Interviewer: Which surface does the binder cover? The target is a TrmB N-terminal domain-containing transcription regulator from the SAR86 cluster: MLGSLENDLAINNFKPNEKKVFYTIVILQESSGHPCNISDVVEHSGLSRSSVYKTLKKLVSGNIIEFEQSRDDKREFLIKFC

The starting antibody Fv is: VH: QVQLQESGPGLVAPSQSLSITCTVSGFSLTNYFMNWVRQPPGKGLEWLGMILGRGSAFYNSALKSRLSISKDNSKSQVFLKMNSLHTDDTARYYCARMDASSLMYWGQGTTLTVSS VL: DIVLTQSPASLSASVGETVTITCRASGNIEDNLAWYQQKQGKSPQLLVYYASNLADGVPSRFSGSGSGTQYSLKINSLQPEDFGSYYCQHEGEPRLTFGGGTKLEIK

The predicted pose of the binder on its target:
């Protein structure tokens, strides 16, 4: 099941920690019903912030997610599935 | 092959606005973060802002009120606009593509002179 | 916001010498640091990304090192083409910051 989903979303080649970042985003957004930010992902994945951010950019480059600018200049960007 | 080329007005009067275009080839703008960087004569590099693959833009906080970055993916162009120009805005303006948190490809830059 | 402080601001050296340029970050940047070389009148060129990885085509006499808040660029056996300015850069989500630069001059 997970392998088939990963192929459909083109993340099958991601390293285990990269997949952890991806699934953390899925879980957070399913549980809250709204986009999360990078701090949420760092907290719930237990990975370093730099490792999480590198994976997020990889997901953006793959057109899997997008960063959405908050209307409040002081808020972190939001993570939204494409 | 990746290529970036800036084009701009060259000379602009104070208080007016700057518009510079970066034309790219060899890649899709939707897949990369594009950045603007400037360098005053004899001085260091100053990051101005970036635009993400889907069009969100982030700016140098000191300049944010005067800057606007946009793009046209179908024309392979990124645009920099800056309002209320001062002579201190005289610089060489670069566009650059980010890879691995770094600016791997740079244009040759275009010089802006702000003078009466 | 992260501030990058490069030292020294300028450095004189002879061909064949080994030099080290440093970049200090105001907070932990977890190796997310790049180095650029800029020769007079040219665009900057990437030398090192993620603190220690050489960009394609960069001679092996260049090396990056460091961790946390302290990073260095080392140039072994300087060549005539190595003189110019050097900049460090950090990307912080999604913003870039440059160090103030180091001018490497021929002695």
């Amino acid at each position: 099941m997970l392998g088939s989903l990963e192929n459909d979303l083109a993340i099958n080649n991601f390293k285990p920690n990269e997949k952890k970042v991806f699934y953390t985003i899925v879980i957070l957004q399913e549980s809250s019903g709204h986009p999360c930010n990078i701090s949420d992902v760092v907290e719930h994945s237990g990975l370093s912030r730099s490792s999480v951010y590198k994976t997020l950019k990889k997901l953006v480059s793959g057109n899997i997610i997008e960063f959405e600018q908050s209307r409040d200049d002081k808020r972190e960007f939001l993570i939204k599935f494409c | 092959q990746v290529q970036l080329q800036e084009s701009g007005p060259g000379l602009v009067a104070p208080s007016q606005s700057l518009s510079i275009t970066c034309t790219v080839s060899g890649f899709s703008l939707t897949n990369y973060f594009m950045n603007w960087v400037r360098q005053p004569p004899g001085k260091g590099l100053e990051w101005l802002g970036m635009i993400l693959g889907r069009g969100s833009a982030f700016y140098n906080s000191a300049l944010k009120s005067r800057l606007s970055i946009s793009k046209d993916n179908s024309k392979s162009q990124v645009f920099l606009k800056m309002n209320s120009l001062h002579t201190d805005d005289t610089a060489r303006y670069y566009c650059a593509r980010m890879d691995a948190s770094s600016l791997m490809y740079w244009g040759q830059g275009t010089t802006l002179t702000v003078s009466s | 916001d992260i501030v990058l402080t490069q030292s020294p601001a300028s450095l004189s050296a002879s061909v064949g010498e080994t030099v080290t340029i440093t970049c200090r970050a105001s907070g932990n940047i977890e190796d997310n640091l790049a180095w650029y070389q800029q020769k007079q009148g040219k665009s900057p060129q990437l030398l090192v990304y993620y603190a220690s990885n050489l960009a394609d085509g960069v001679p092996s006499r260049f090396s990056g090192s460091g961790s946390g808040t302290q990073y260095s660029l080392k140039i072994n056996s300087l060549q005539p083409e190595d003189f110019g300015s050097y900049y460090c850069q950090h990307e912080g989500e999604p913003r870039l910051t440059f160090g103030g630069g180091t001018k490497l001059e021929i002695k």

Designer: It covers a helical face bearing Y53 and the positively charged R49, K54, K57 and K58, along with a neighboring hydrophobic patch of V60, F67 and F77. HC and LC mark the binder's heavy and light chain residues, numbered sequentially along each chain; unprefixed residues belong to the target. Every structure and binding outcome here is a computed prediction, not a measurement.

Interviewer: Assuming the HC L52I + LC R95Q variant were built, would it beat the starting design at binding the target?

Designer: Most likely, yes, by a wide margin. In CDR-H2, HC L52 rests against F67, while isoleucine reaches both F67 and V60, perhaps because its branching suits the patch. LC position 95 has no lasting contact either way. HC N31 gains a hydrogen bond to the S61 backbone, LC E30 loses one to the S50 backbone, and HC R54 eases off E66. Neither substitution can take sole credit. Both enter the reference, the best design so far, on which the next trial builds.

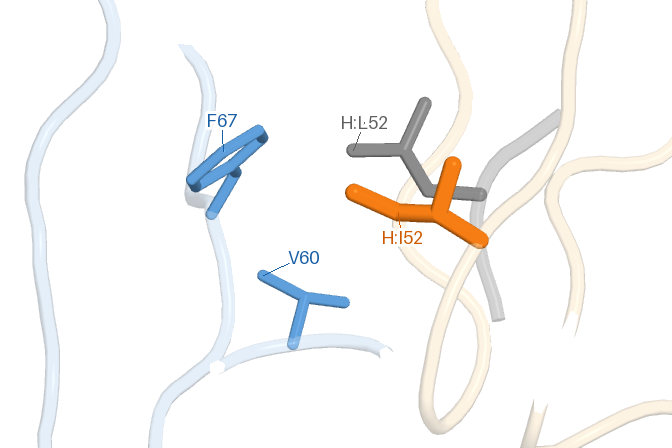
HC L52I beside V60 and F67, with the old side chain gray, the new one orange and target residues blue. In every panel, a dashed line is a polar contact in that particular model; the text counts only contacts that most of the models share.

Interviewer: Does binding survive HC I52L + HC R54G intact?

Designer: No, it is predicted to weaken sharply, so the reference stays. The restored leucine keeps F67 but loses V60. HC R54 only grazes E66 and C82, and glycine grazes E66 alone. The result fits a preference for isoleucine, although glycine may also loosen the loop.

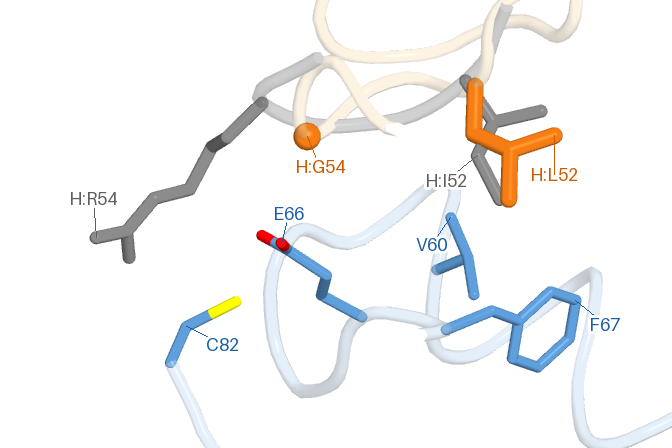
HC I52L + HC R54G with V60, E66, F67 and C82.

Interviewer: Estimate whether HC N31T + LC E30Q improves, impairs or maintains binding.

Designer: It likely impairs binding severely, and neither substitution is kept. In the reference, HC N31 hydrogen-bonds with S61, while LC E30 lies against S50 and hydrogen-bonds to it. Threonine's shorter reach or glutamine's lack of charge could disturb these polar contacts, but the variant cannot be placed reliably on the target, so that is conjecture.

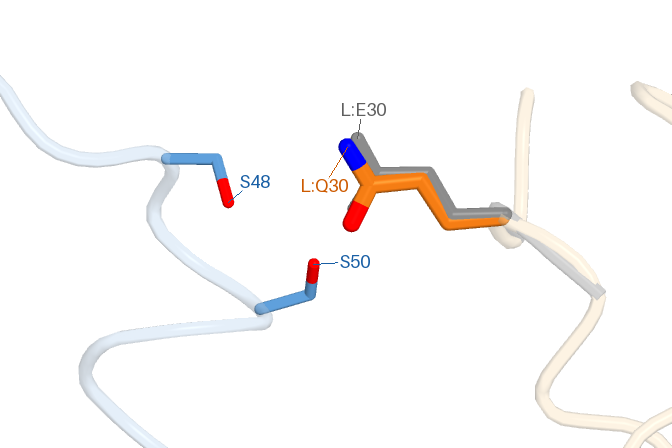
LC E30Q near S48 and S50, overlaid on the reference pose.

Interviewer: What is the net effect on binding of LC E91S + LC E93M?

Designer: A large predicted loss, leaving the reference unchanged. Both CDR-L3 glutamates touch Y53. LC E91 also hydrogen-bonds to it and forms a salt bridge with K57, while LC E93 pairs with R49. The variant's binding geometry is uncertain, but serine and methionine cannot form salt bridges, which plausibly matters on such a positive face.

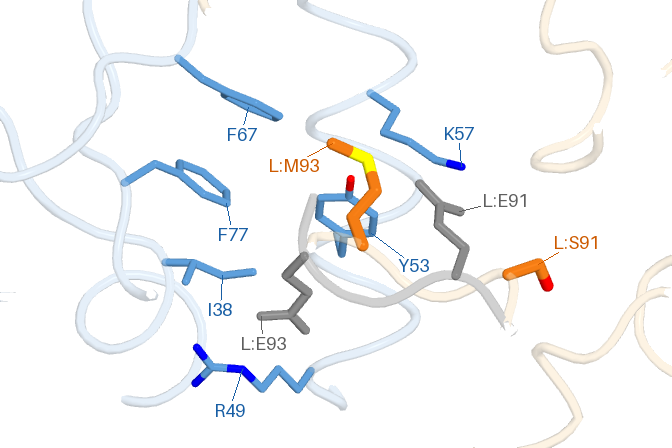
LC E91S + LC E93M near R49, Y53 and K57, overlaid on the reference pose.

Interviewer: If HC N31L + LC Y50W were built, would it beat the reference?

Designer: Probably not; it would fall far short, and it is set aside. Leucine cannot reproduce the side-chain hydrogen bond from HC N31 to the S61 backbone, and tryptophan adds bulk where LC Y50 leans on K54. No dependable arrangement emerges to show which matters.

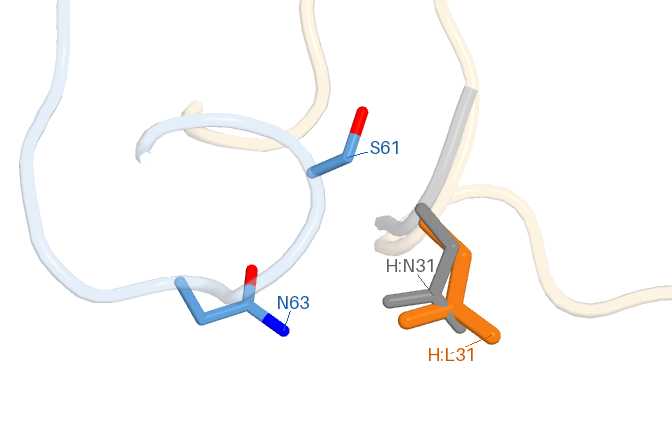
HC N31L near S61 and N63, overlaid on the reference pose.

Interviewer: Does binding come through HC S56D + LC G92H intact?

Designer: No, it is expected to weaken greatly, and the reference stands. HC S56 hydrogen-bonds to the F67 backbone, and LC G92 just brushes Y53. Aspartate might be repelled by nearby E66 and E68, or histidine might crowd CDR-L3. Both are guesses, since the variant's placement is unresolved.

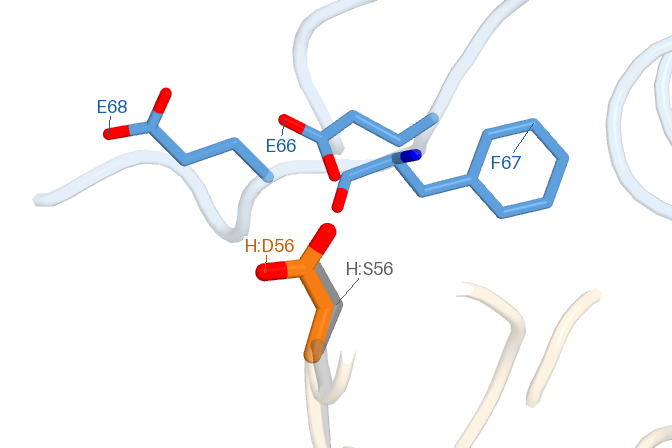
HC S56D near E66, F67 and E68, overlaid on the reference pose.

Interviewer: Would you expect HC S101E + LC P94L to improve, impair or maintain binding?

Designer: It likely improves binding, and this becomes the reference. HC position 101 trades a hydrogen bond to K57 for a salt bridge with K54. Where LC P94 touches only F77, leucine meets Y53, F67 and F77, and both its backbone and that of LC E93 hydrogen-bond to Y53. Some packing disappears: HC F33 with F67, HC F58 with F77, and LC E91 with K57. The gain could come from the charge pair, the fuller aromatic pocket or both.

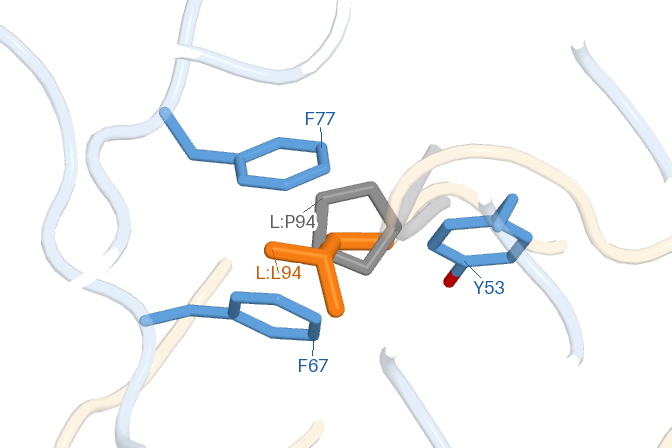
LC P94L with Y53, F67 and F77.

Interviewer: What is the net effect when the reference takes on HC L103R + LC N32M?

Designer: A predicted gain in binding, and both substitutions carry forward. LC N32 has no stable contact, whereas methionine lies across S50, Y53 and K54, as a long, flexible, nonpolar side chain can. HC position 103 has no steady contact before or after, though it could act indirectly. Elsewhere, HC A100 meets K58, HC S102 hydrogen-bonds to K57, and LC E91 regains its K57 packing. Backbone hydrogen bonds from HC A100 to K57 and LC E93 to Y53 are lost.

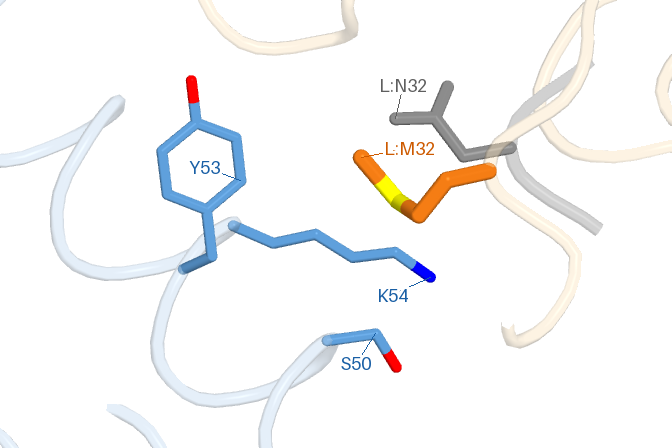
LC N32M with S50, Y53 and K54.

Interviewer: Assuming LC Y50F + LC L94I were built, would it outdo this reference?

Designer: Probably not; it would fall short, so it is dropped. Phenylalanine still touches K54, and isoleucine keeps leucine's aromatic neighbors and backbone bond. LC M32 slips off Y53, while the HC D99 backbone gains a hydrogen bond to K57. These small differences do not clearly explain the loss.

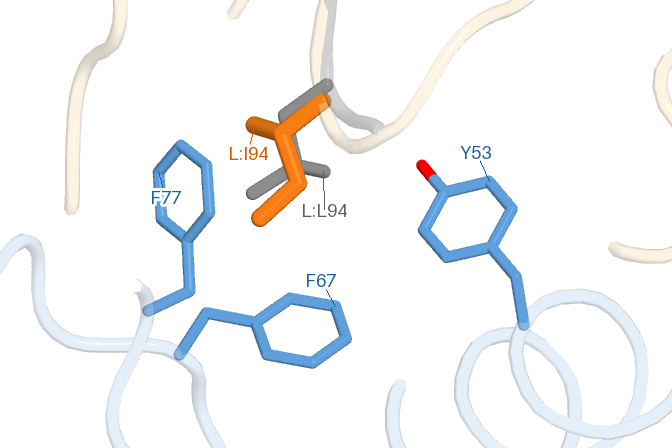
LC L94I with Y53, F67 and F77.

Interviewer: Does binding survive LC E93I + LC L94K intact?

Designer: No, modelled binding weakens, and the reference holds. Isoleucine preserves the packing of LC E93 against I38, R49 and Y53 but forfeits the R49 salt bridge. Lysine keeps F77 and hydrogen-bonds to the R75 backbone, abandoning Y53 and F67. Removing an acid and adding a base probably suits this positive surface poorly.

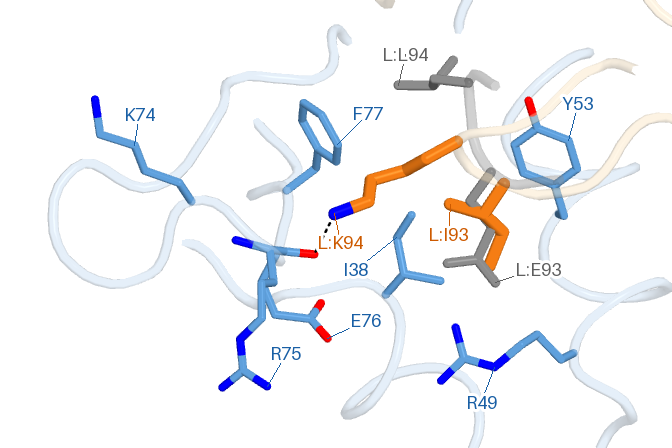
LC E93I + LC L94K with I38, R49, Y53, R75 and F77.

Interviewer: Estimate whether HC D99E + LC M32Y improves, impairs or maintains binding.

Designer: It likely impairs binding and is not adopted. HC D99 only skims K57, and glutamate makes no lasting contact. Tyrosine retains S50 but loses methionine's contacts with Y53 and K54. HC A100 also leaves K58, and LC Y50 leaves K54. A rigid ring may follow this helix less well than a flexible chain, though the trial does not isolate it.

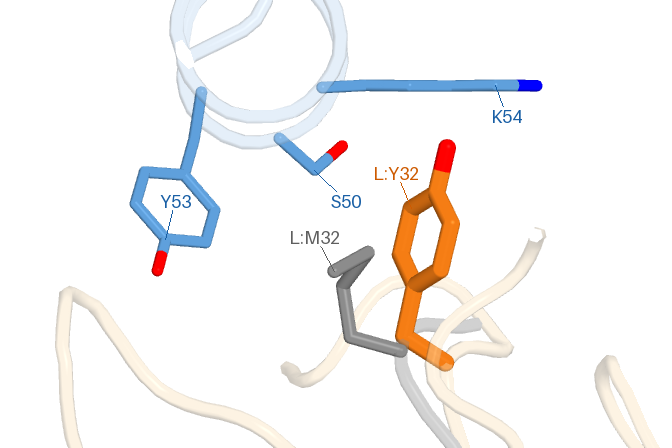
LC M32Y with S50, Y53 and K54.

Interviewer: What net effect does HC R54N + HC F58I have?

Designer: A large computed loss in binding, so the reference remains. Asparagine exchanges arginine's C82 contact for a hydrogen bond to E66. HC F58 spans F67 and F77, but isoleucine reaches only F77. HC I52 and HC S56 also lose their hold on F67, and HC N31 loses its bond to the S61 backbone. Retreat from F67 may outweigh the new links from HC K64 to Q69 and HC E101 to K54.

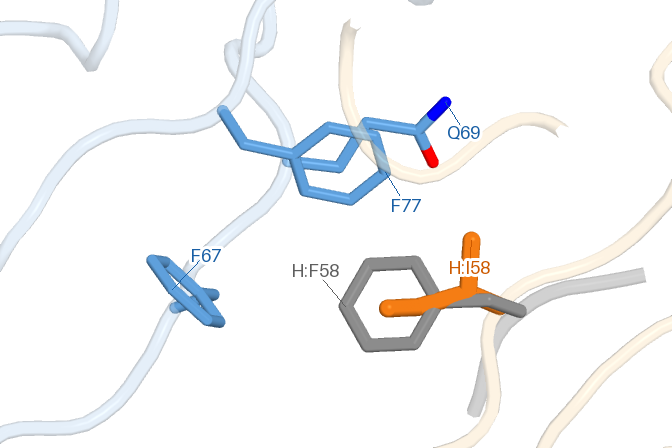
HC F58I with F67, Q69 and F77.

Interviewer: Were HC S56G + LC L94P built, would it beat the reference?

Designer: Probably not; they would be about even, and the reference is retained. Glycine gives up serine's hydrogen bond to the F67 backbone, and proline keeps only F77 of leucine's partners. A new salt bridge from HC K64 to D73 and a backbone bond from LC G92 to Y53 may compensate. Neither replaced residue appears indispensable.

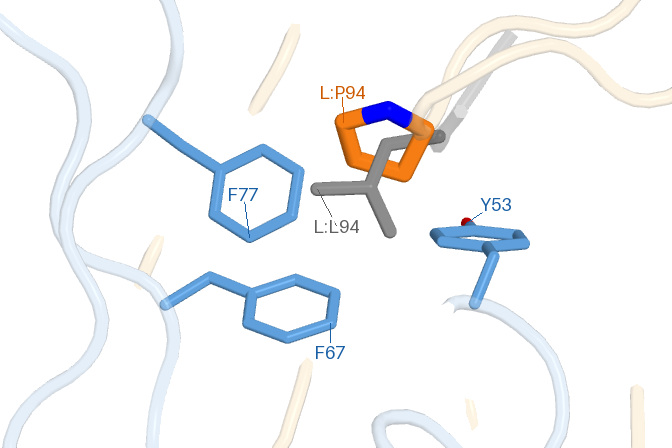
LC L94P with Y53, F67 and F77.

Interviewer: Does binding stay intact with HC R54I + LC Y50K?

Designer: Yes, it is predicted to be about the same, and the reference stays. Isoleucine trades the C82 contact for packing and a backbone hydrogen bond with E66. Lysine replaces tyrosine's packing with a like charge near K54, while LC M32 loses Y53 and K54. Added backbone bonds from HC S56 to E66 and HC A100 to K57 may help offset those costs.

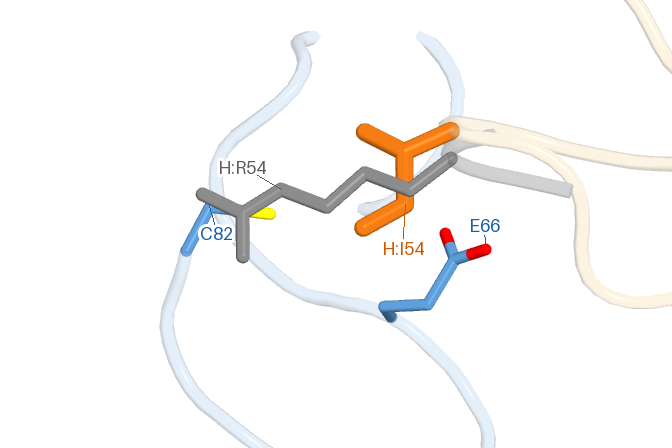
HC R54I with E66 and C82.

Interviewer: Should HC R54L + LC E93D improve, impair or maintain binding?

Designer: It likely maintains binding, without displacing the reference. Leucine keeps C82 and adds a backbone hydrogen bond to E66, as do HC G55 and HC S56 beside it. The shorter aspartate loses glutamate's packing against I38, R49 and Y53 but preserves the R49 salt bridge. Charge may matter more than length there, although the CDR-H2 gains could mask a cost.

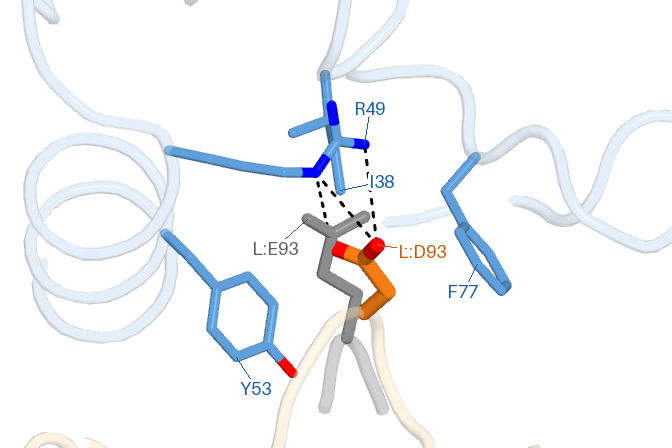
LC E93D with I38, R49, Y53 and F77.

Interviewer: What is the net effect of LC Y50E + LC E91Y?

Designer: A large predicted loss in binding, and neither substitution is kept. LC E50 forms a salt bridge with K54 in place of ring packing. LC Y91 makes only a backbone hydrogen bond to K57, losing glutamate's salt bridge, packing and Y53 hydrogen bond. LC M32 also leaves Y53 and K54. Both trials that replace LC E91 fare very poorly, suggesting an anchoring role, though neither changes it alone.

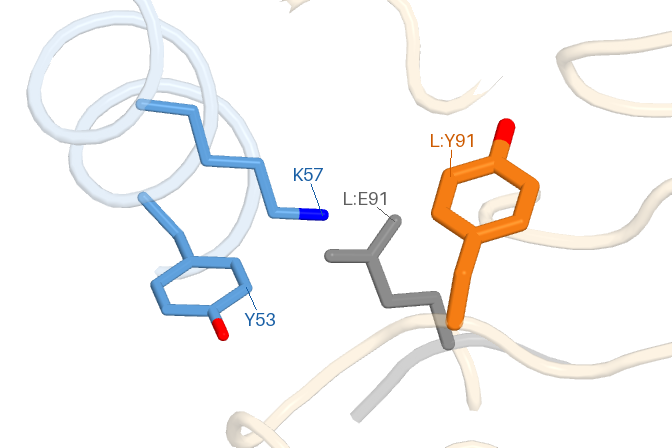
LC E91Y with Y53 and K57.

Interviewer: Which design is best overall?

Designer: The one carrying HC L52I + HC S101E + HC L103R + LC N32M + LC P94L + LC R95Q. It is predicted to bind far better than the start, with a confidently modelled interface. Its sequence is: VH: QVQLQESGPGLVAPSQSLSITCTVSGFSLTNYFMNWVRQPPGKGLEWLGMIIGRGSAFYNSALKSRLSISKDNSKSQVFLKMNSLHTDDTARYYCARMDAESRMYWGQGTTLTVSS VL: DIVLTQSPASLSASVGETVTITCRASGNIEDMLAWYQQKQGKSPQLLVYYASNLADGVPSRFSGSGSGTQYSLKINSLQPEDFGSYYCQHEGELQLTFGGGTKLEIK

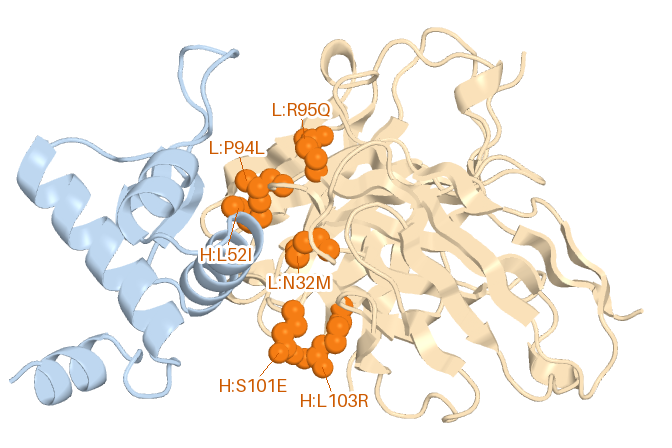
The whole final complex, with the target pale blue, the binder pale orange and side chains that differ from the start as orange spheres.

Interviewer: What does this target want from a binder?

Designer: The predictions favor acids facing the positive helix: glutamate at LC 91 for K57 and Y53, and glutamate or possibly aspartate at LC 93 for R49. They favor a flexible nonpolar chain at LC 32, and hydrophobic cover for V60, F67 and F77 from HC F33, HC I52, HC F58 and LC L94, although proline can serve at LC 94 in one pairing. HC N31 and LC E30 supply hydrogen bonds at S61 and S50. HC 54 looks more permissive, accepting leucine or isoleucine in the pairs tried.

They disfavor removing the CDR-L3 acids, pulling CDR-H2 away from F67, or replacing HC N31, and they suggest caution with aspartate at HC 56, lysine at LC 94 or tyrosine at LC 32. Because the substitutions come in pairs, each single-position preference remains an inference.